Researcher: The target is HmuY, a protein from Bacteroidota, and the binder is an 88-residue minibinder.

Target sequence: MKRISRDIILLFVLSVGFASCTKDQESPQLEDGKSTIVKDLPGDLGASMADGVDGKVKRPFEDFYFRLSDKAQIKDTVTYAKTLSWDLAFTGIYNSMIKVNSGADPLSPGYGGEGKGLIVAIEKPYQEVTMAPTLAEMQRDNLSFVGWDKYPQPYYKGWYFYDLRTHISVPVKGRTFVFLTAAGKFAKLEVLNIYKGNPATVTDLHWPAPYFTFRYYVQEDGSRDLNTH

Starting binder sequence: MSNLEKMIALVDKNFGPGSDLEAEMGAIVARRLVKVKRTKNVLTEESLKKLDRLVKKVKKSKDKEKAFDEIFDFLDELDEKAERKRRQ

What is the site like?

Modeller: It is mostly loops, presenting aromatic target residues such as Phe145, Trp148, Tyr155 and Tyr156, which the binder meets mainly through helix 2. The structures and every gain or loss in binding are computed, with no measurement to confirm them.

Researcher: Each mutant is compared with the parent, the best design so far. What does p.Asp69Met in helix 4 do?

Modeller: Predicted binding is reduced. Binder Asp69 has no stable contact with the target, and the mutant cannot be placed reliably, so the contacts leave this unexplained.

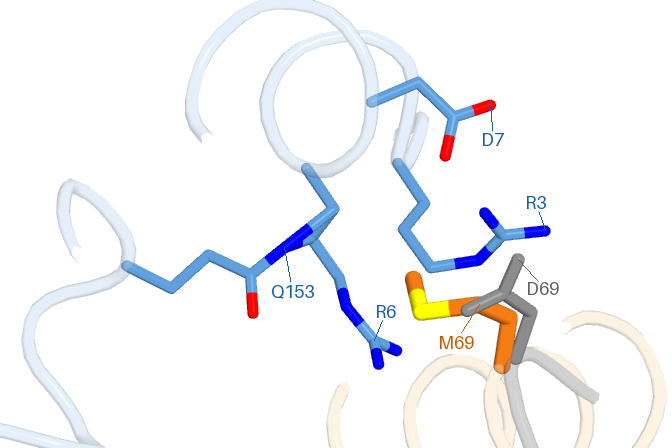
The p.Asp69Met swap is overlaid on the parent's pose near target Arg3, Arg6 and Asp7, with the old side chain gray, the new one orange and target residues blue. Here and below, any dashes link polar atoms that lie close in one sampled model; the text counts only contacts that most of the models share.

Researcher: And p.Arg31Phe, in helix 2?

Modeller: The swap is computed to be unfavorable. Binder Arg31 hydrogen-bonds to the backbone of target Leu143, Phe145 and Tyr155 while lying against Leu143, Phe145 and Tyr156. The mutant's pose is uncertain, but a phenyl ring cannot donate those bonds, which probably explains the loss.

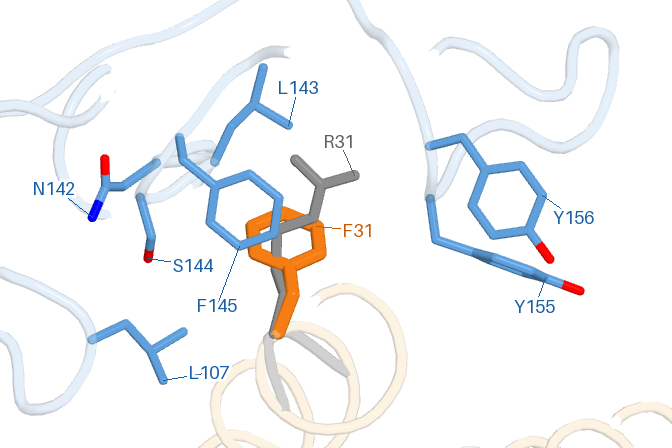
The p.Arg31Phe swap is overlaid on the parent's pose beside target Leu143, Phe145 and Tyr155.

Researcher: What about its neighbor, with p.Arg32Val?

Modeller: That reduces predicted binding. Binder Arg32 rests against target Tyr155. Valine is shorter and uncharged, though no dependable pose shows what it touches.

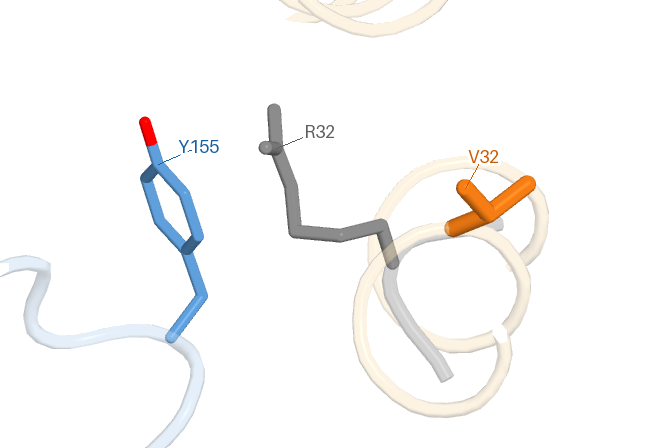
The p.Arg32Val swap is overlaid on the parent's pose beside target Tyr155.

Researcher: How does p.Arg31Glu fare?

Modeller: Predicted binding is sharply reduced, and the placement is unresolved. Backbone carbonyls, the likely partners of binder Arg31, need hydrogen-bond donors, and glutamate offers only acceptors.

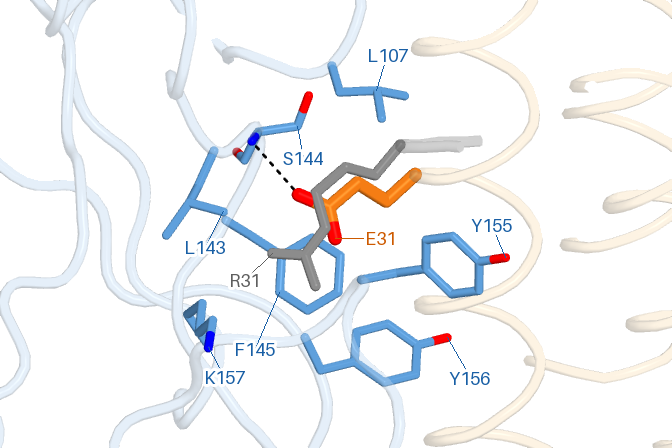
The p.Arg31Glu swap is shown with target Leu143, Phe145, Tyr155 and Tyr156.

Researcher: And p.Arg32Ile?

Modeller: It is computed to be strongly unfavorable, with no trustworthy pose. Like valine, isoleucine removes a positive charge beside target Tyr155, and extra hydrophobic bulk apparently does not compensate.

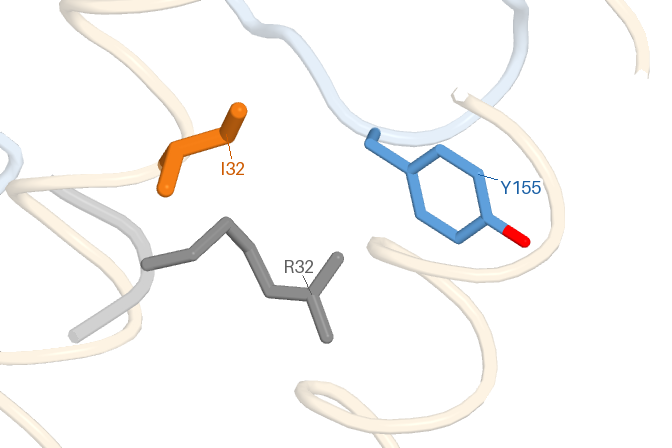
The p.Arg32Ile swap is shown with target Tyr155.

Researcher: What happens with p.Asp69Leu/p.Phe72Leu, both in helix 4?

Modeller: Predicted binding is reduced. Binder Phe72 leans on target Tyr156, while binder Asp69 has no regular partner. Losing the aromatic contact may matter, but the mutant's pose is uncertain and neither swap can be blamed alone.

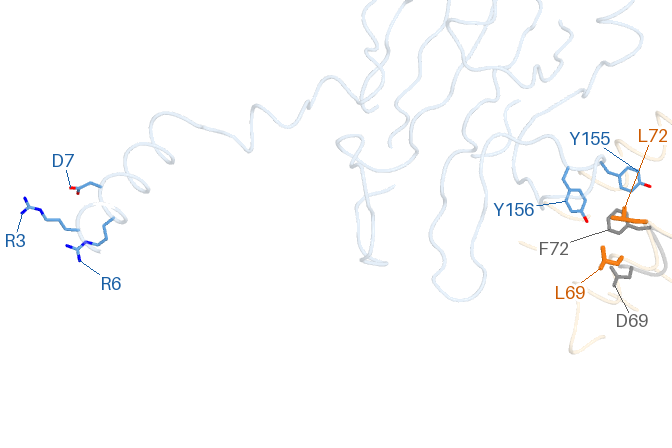
The p.Asp69Leu/p.Phe72Leu swaps are shown with target Arg3, Arg6, Tyr155 and Tyr156.

Researcher: What about p.Met25Glu, in helix 2?

Modeller: Predicted binding is greatly improved, and this mutant becomes the parent. Binder Met25 only lies against target Trp148. Glutamate keeps that contact and adds a salt bridge to target Lys150 and a hydrogen bond to target Tyr156, so it seems to satisfy polar partners that methionine leaves unused. The binder also shifts: its Ala23 meets target Ile93, its Ile28 meets target Phe145, and its Glu24 hydrogen-bonds to target Tyr160.

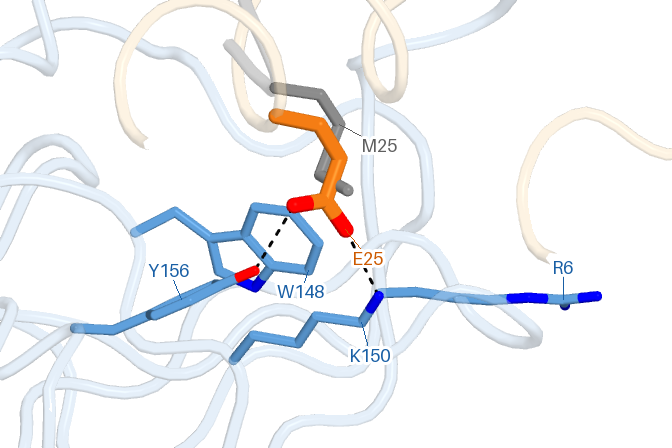
The p.Met25Glu swap is shown with target Trp148, Lys150 and Tyr156.

Researcher: How does p.Ala27Glu/p.Arg38His, in the same helix, compare?

Modeller: The pair is computed to be highly unfavorable, without a reliable pose. Binder Ala27 sits against target Met97 and Phe145, and binder Arg38 hydrogen-bonds to the backbone of target Gln139 and Arg140. Glutamate may crowd a nonpolar patch, or histidine may fall short of the backbone; the effects cannot be separated.

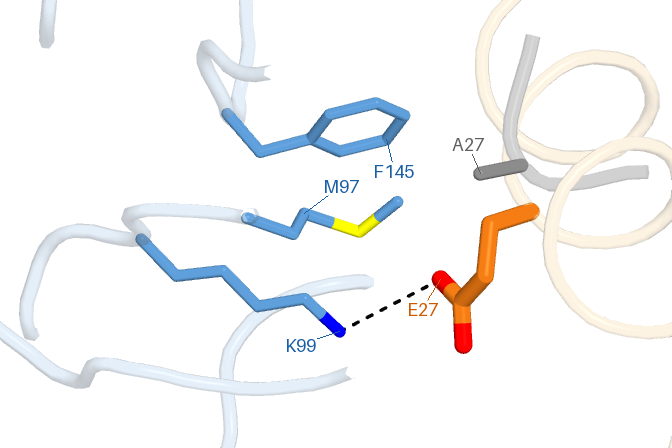
The p.Ala27Glu swap is shown with target Met97, Lys99 and Phe145.

Researcher: And p.Arg32Met?

Modeller: Predicted binding is greatly reduced, and the pose is in doubt. Binder Arg32 only grazes target Tyr155 in this parent, so contacts hardly explain it. Methionine is unbranched, so branching cannot account for all three replacements. Their shared loss of charge is a more plausible cause.

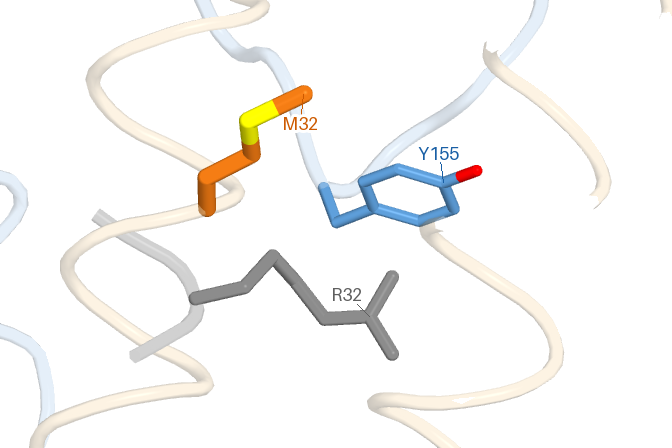
The p.Arg32Met swap is overlaid on the parent's pose near target Tyr155.

Researcher: What comes of p.Gly18Asn/p.Ala23Gln?

Modeller: It is computed to be favorable, and both swaps carry forward. Binder loop position 18 just brushes target Met49 before and after. In helix 2, Gln23 keeps alanine's contact with target Ile93, hydrogen-bonds to that residue's backbone and reaches target Gly92. That suggests Gln23 contributes, though no mutant isolates it.

Elsewhere, binder Glu25 settles against target Tyr156, and binder Arg38 against target Arg140. Binder Leu21 and Glu25 leave target Trp148, and binder Glu24 loses its bond to target Tyr160.

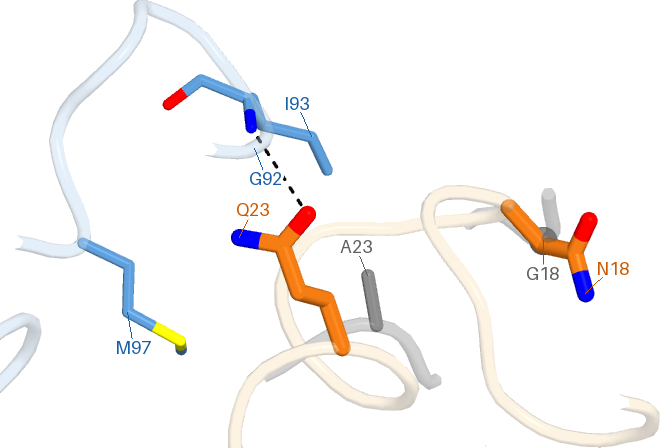
The p.Gly18Asn/p.Ala23Gln swaps are shown with target Gly92, Ile93 and Met97.

Researcher: What about p.Glu5Asp, in helix 1?

Modeller: Predicted binding is essentially unchanged, so the parent stays. Binder Glu5 hydrogen-bonds to target Tyr111, which the shorter aspartate scarcely reaches. Binder Arg38 also stops resting on target Arg140. Neither contact appears decisive.

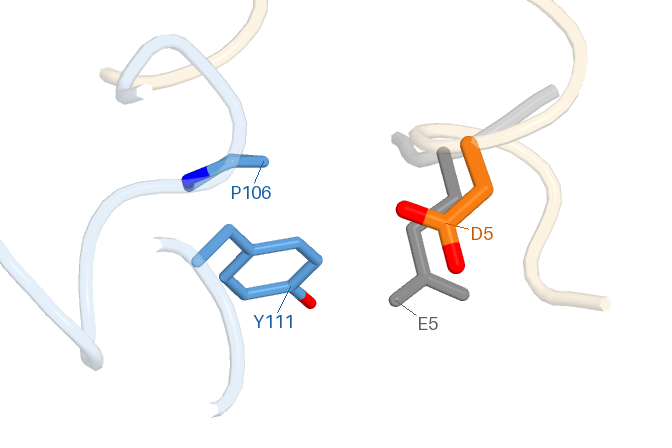
The p.Glu5Asp swap is shown with target Pro106 and Tyr111.

Researcher: And p.Arg31Val?

Modeller: That swap is computed to be very unfavorable. No pose is convincing, but valine has neither the reach nor the donors that binder Arg31 brings to the backbone of target Leu143, Phe145 and Tyr155.

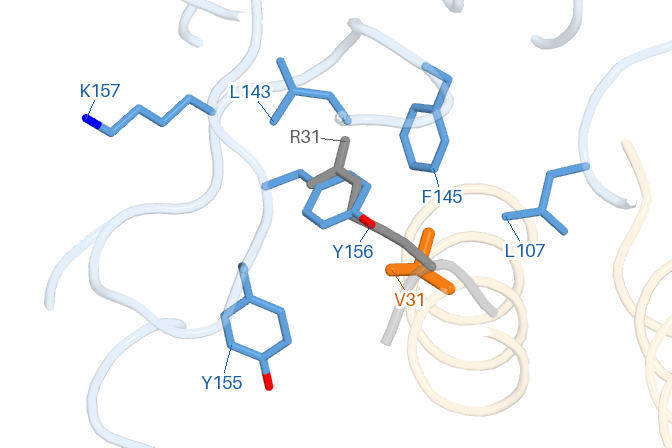
The p.Arg31Val swap is shown with target Leu143, Phe145 and Tyr155.

Researcher: How about p.Arg31Met?

Modeller: Predicted binding is steeply reduced. Methionine still lies against target Leu143 and Phe145 and adds Tyr156, but the backbone hydrogen bonds are gone. In the shifted pose, binder Leu21 meets target Trp148 and binder Glu24 meets target Ile93, while binder Glu25 loses its hold on target Tyr156. All four replacements suggest that nonpolar contact or polarity alone cannot stand in for arginine's donors.

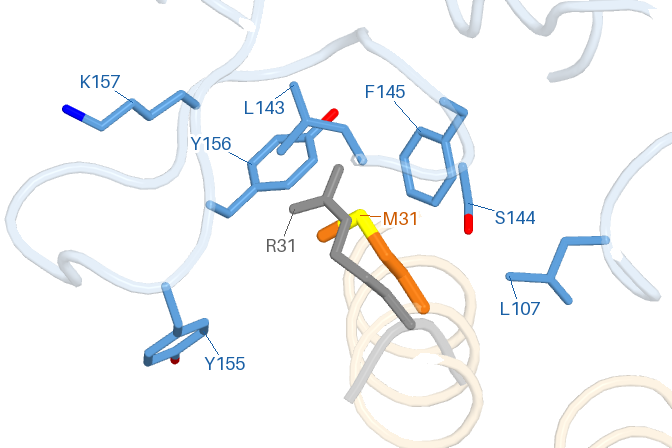
The p.Arg31Met swap is shown with target Leu143, Phe145, Tyr155 and Tyr156.

Researcher: What does p.Ala30Phe/p.Lys66Tyr do?

Modeller: It greatly reduces predicted binding and leaves the placement uncertain. Binder Ala30 in helix 2 touches target Leu107, whereas binder Lys66 in helix 4 has no lasting target contact. Phenylalanine might be too bulky there, but either swap could be responsible.

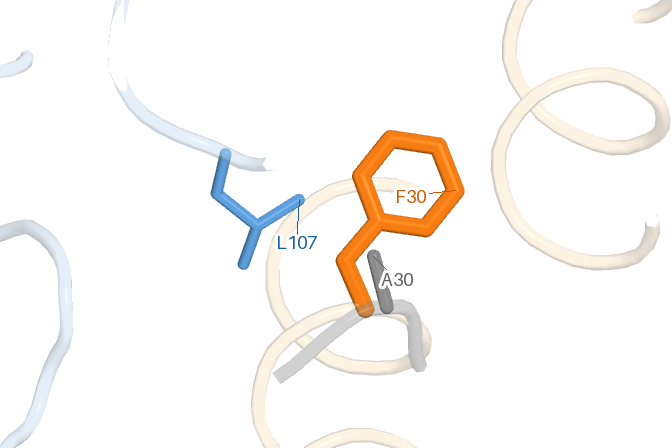
The p.Ala30Phe swap is shown with target Leu107.

Researcher: And p.Leu75Ile, in helix 4?

Modeller: The mutant is computed to be unfavorable. Neither side chain steadily touches the target, yet binder Glu25 no longer presses against target Tyr156. The effect may be indirect, perhaps through the fit between the binder's helices.

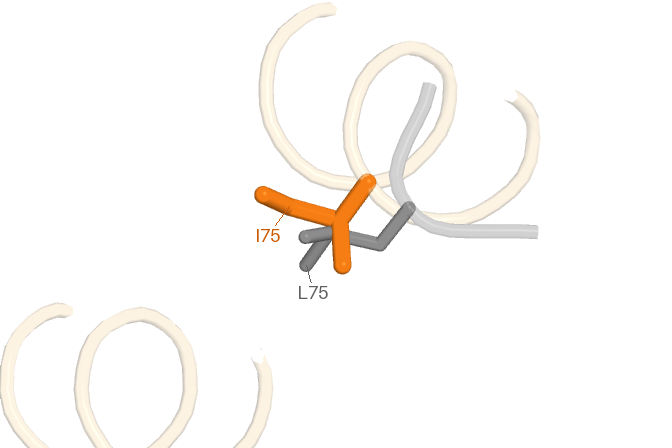
The p.Leu75Ile swap is shown with no target residue close enough to draw.

Researcher: What about p.Pro17Gln, in the loop before helix 2?

Modeller: Predicted binding is improved, making this the parent. Binder Pro17 only skims target Ile93. Glutamine fits against target Pro60, Phe61, Gly92 and Ile93 and hydrogen-bonds to the Phe61 backbone. Its length and amide tip probably let it engage loops that proline cannot reach.

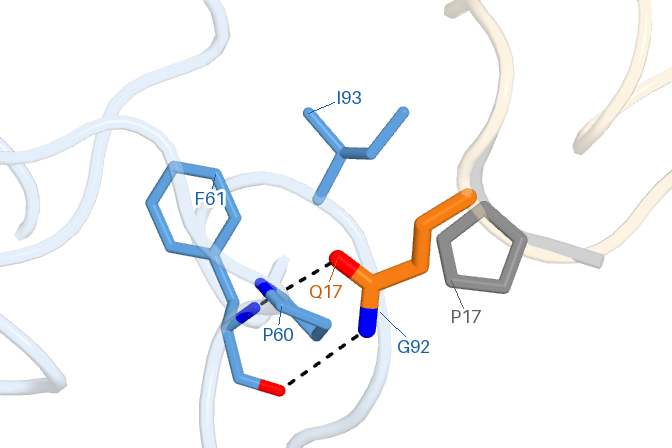
The p.Pro17Gln swap is shown with target Pro60, Phe61, Gly92 and Ile93.

Researcher: And p.Glu24Ile/p.Glu25Asn, in helix 2?

Modeller: Predicted binding is reduced. Binder Ile24 keeps glutamate's contact with target Trp148 but loses Tyr156. Binder Glu25 has salt bridges to target Arg3 and Lys150 and a hydrogen bond to Tyr156, whereas the shorter, neutral Asn25 merely brushes that tyrosine. Binder Gln17 also lets go of target Phe61 and Gly92. Lost charge pairing is a plausible cause, though the swaps come together.

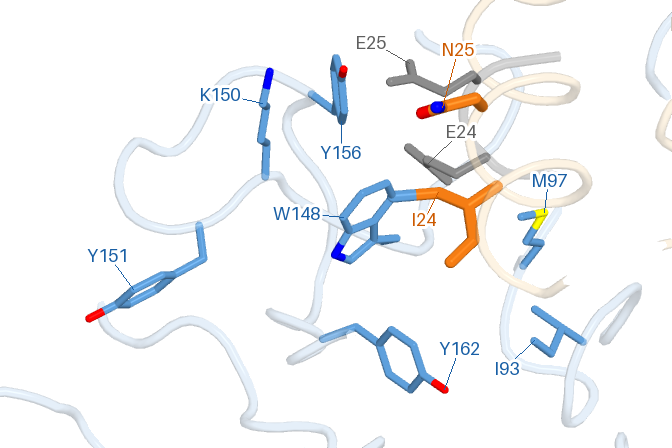
The p.Glu24Ile/p.Glu25Asn swaps are shown with target Trp148, Lys150 and Tyr156.

Researcher: Which design is best overall?

Modeller: The one carrying p.Pro17Gln/p.Gly18Asn/p.Ala23Gln/p.Met25Glu. Its predicted binding is greatly improved over the start, and its interface is modelled with confidence.

Final binder sequence: MSNLEKMIALVDKNFGQNSDLEQEEGAIVARRLVKVKRTKNVLTEESLKKLDRLVKKVKKSKDKEKAFDEIFDFLDELDEKAERKRRQ

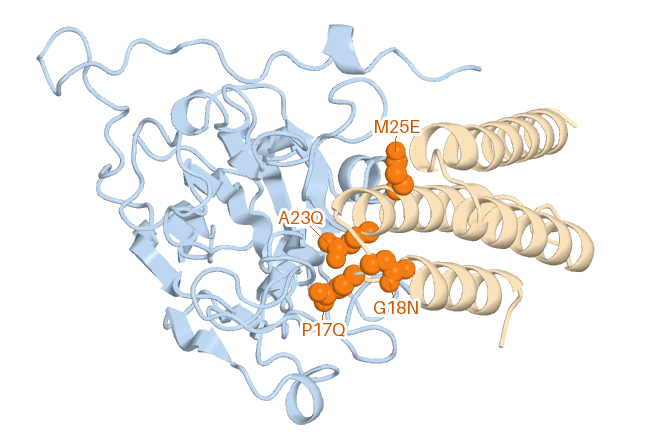
The whole final complex is shown with the target pale blue, the binder pale orange and side chains that differ from the start as orange spheres.

Researcher: So what does this target want from a binder?

Modeller: The predictions favor long polar side chains that hydrogen-bond to the backbone of its loops: binder Arg31 above all, Gln17, and probably Gln23. They also favor glutamate at binder position 25, facing target Arg3, Lys150 and Tyr156.

Around these, binder Ala27, Ile28, Ala30 and Val34 cover nonpolar surface, and binder Arg38 bonds to more backbone. Binder Glu65, Asp69 and Asp73 pair with positive target side chains, although the individual worth of these surrounding contacts is untested.

The predictions argue against replacing binder Arg31, making Arg32 or Asp69 hydrophobic, or putting isoleucine at position 75. On the weaker evidence of paired swaps, they favor keeping positions 27 and 30 small and retaining Glu24, Arg38 and Phe72.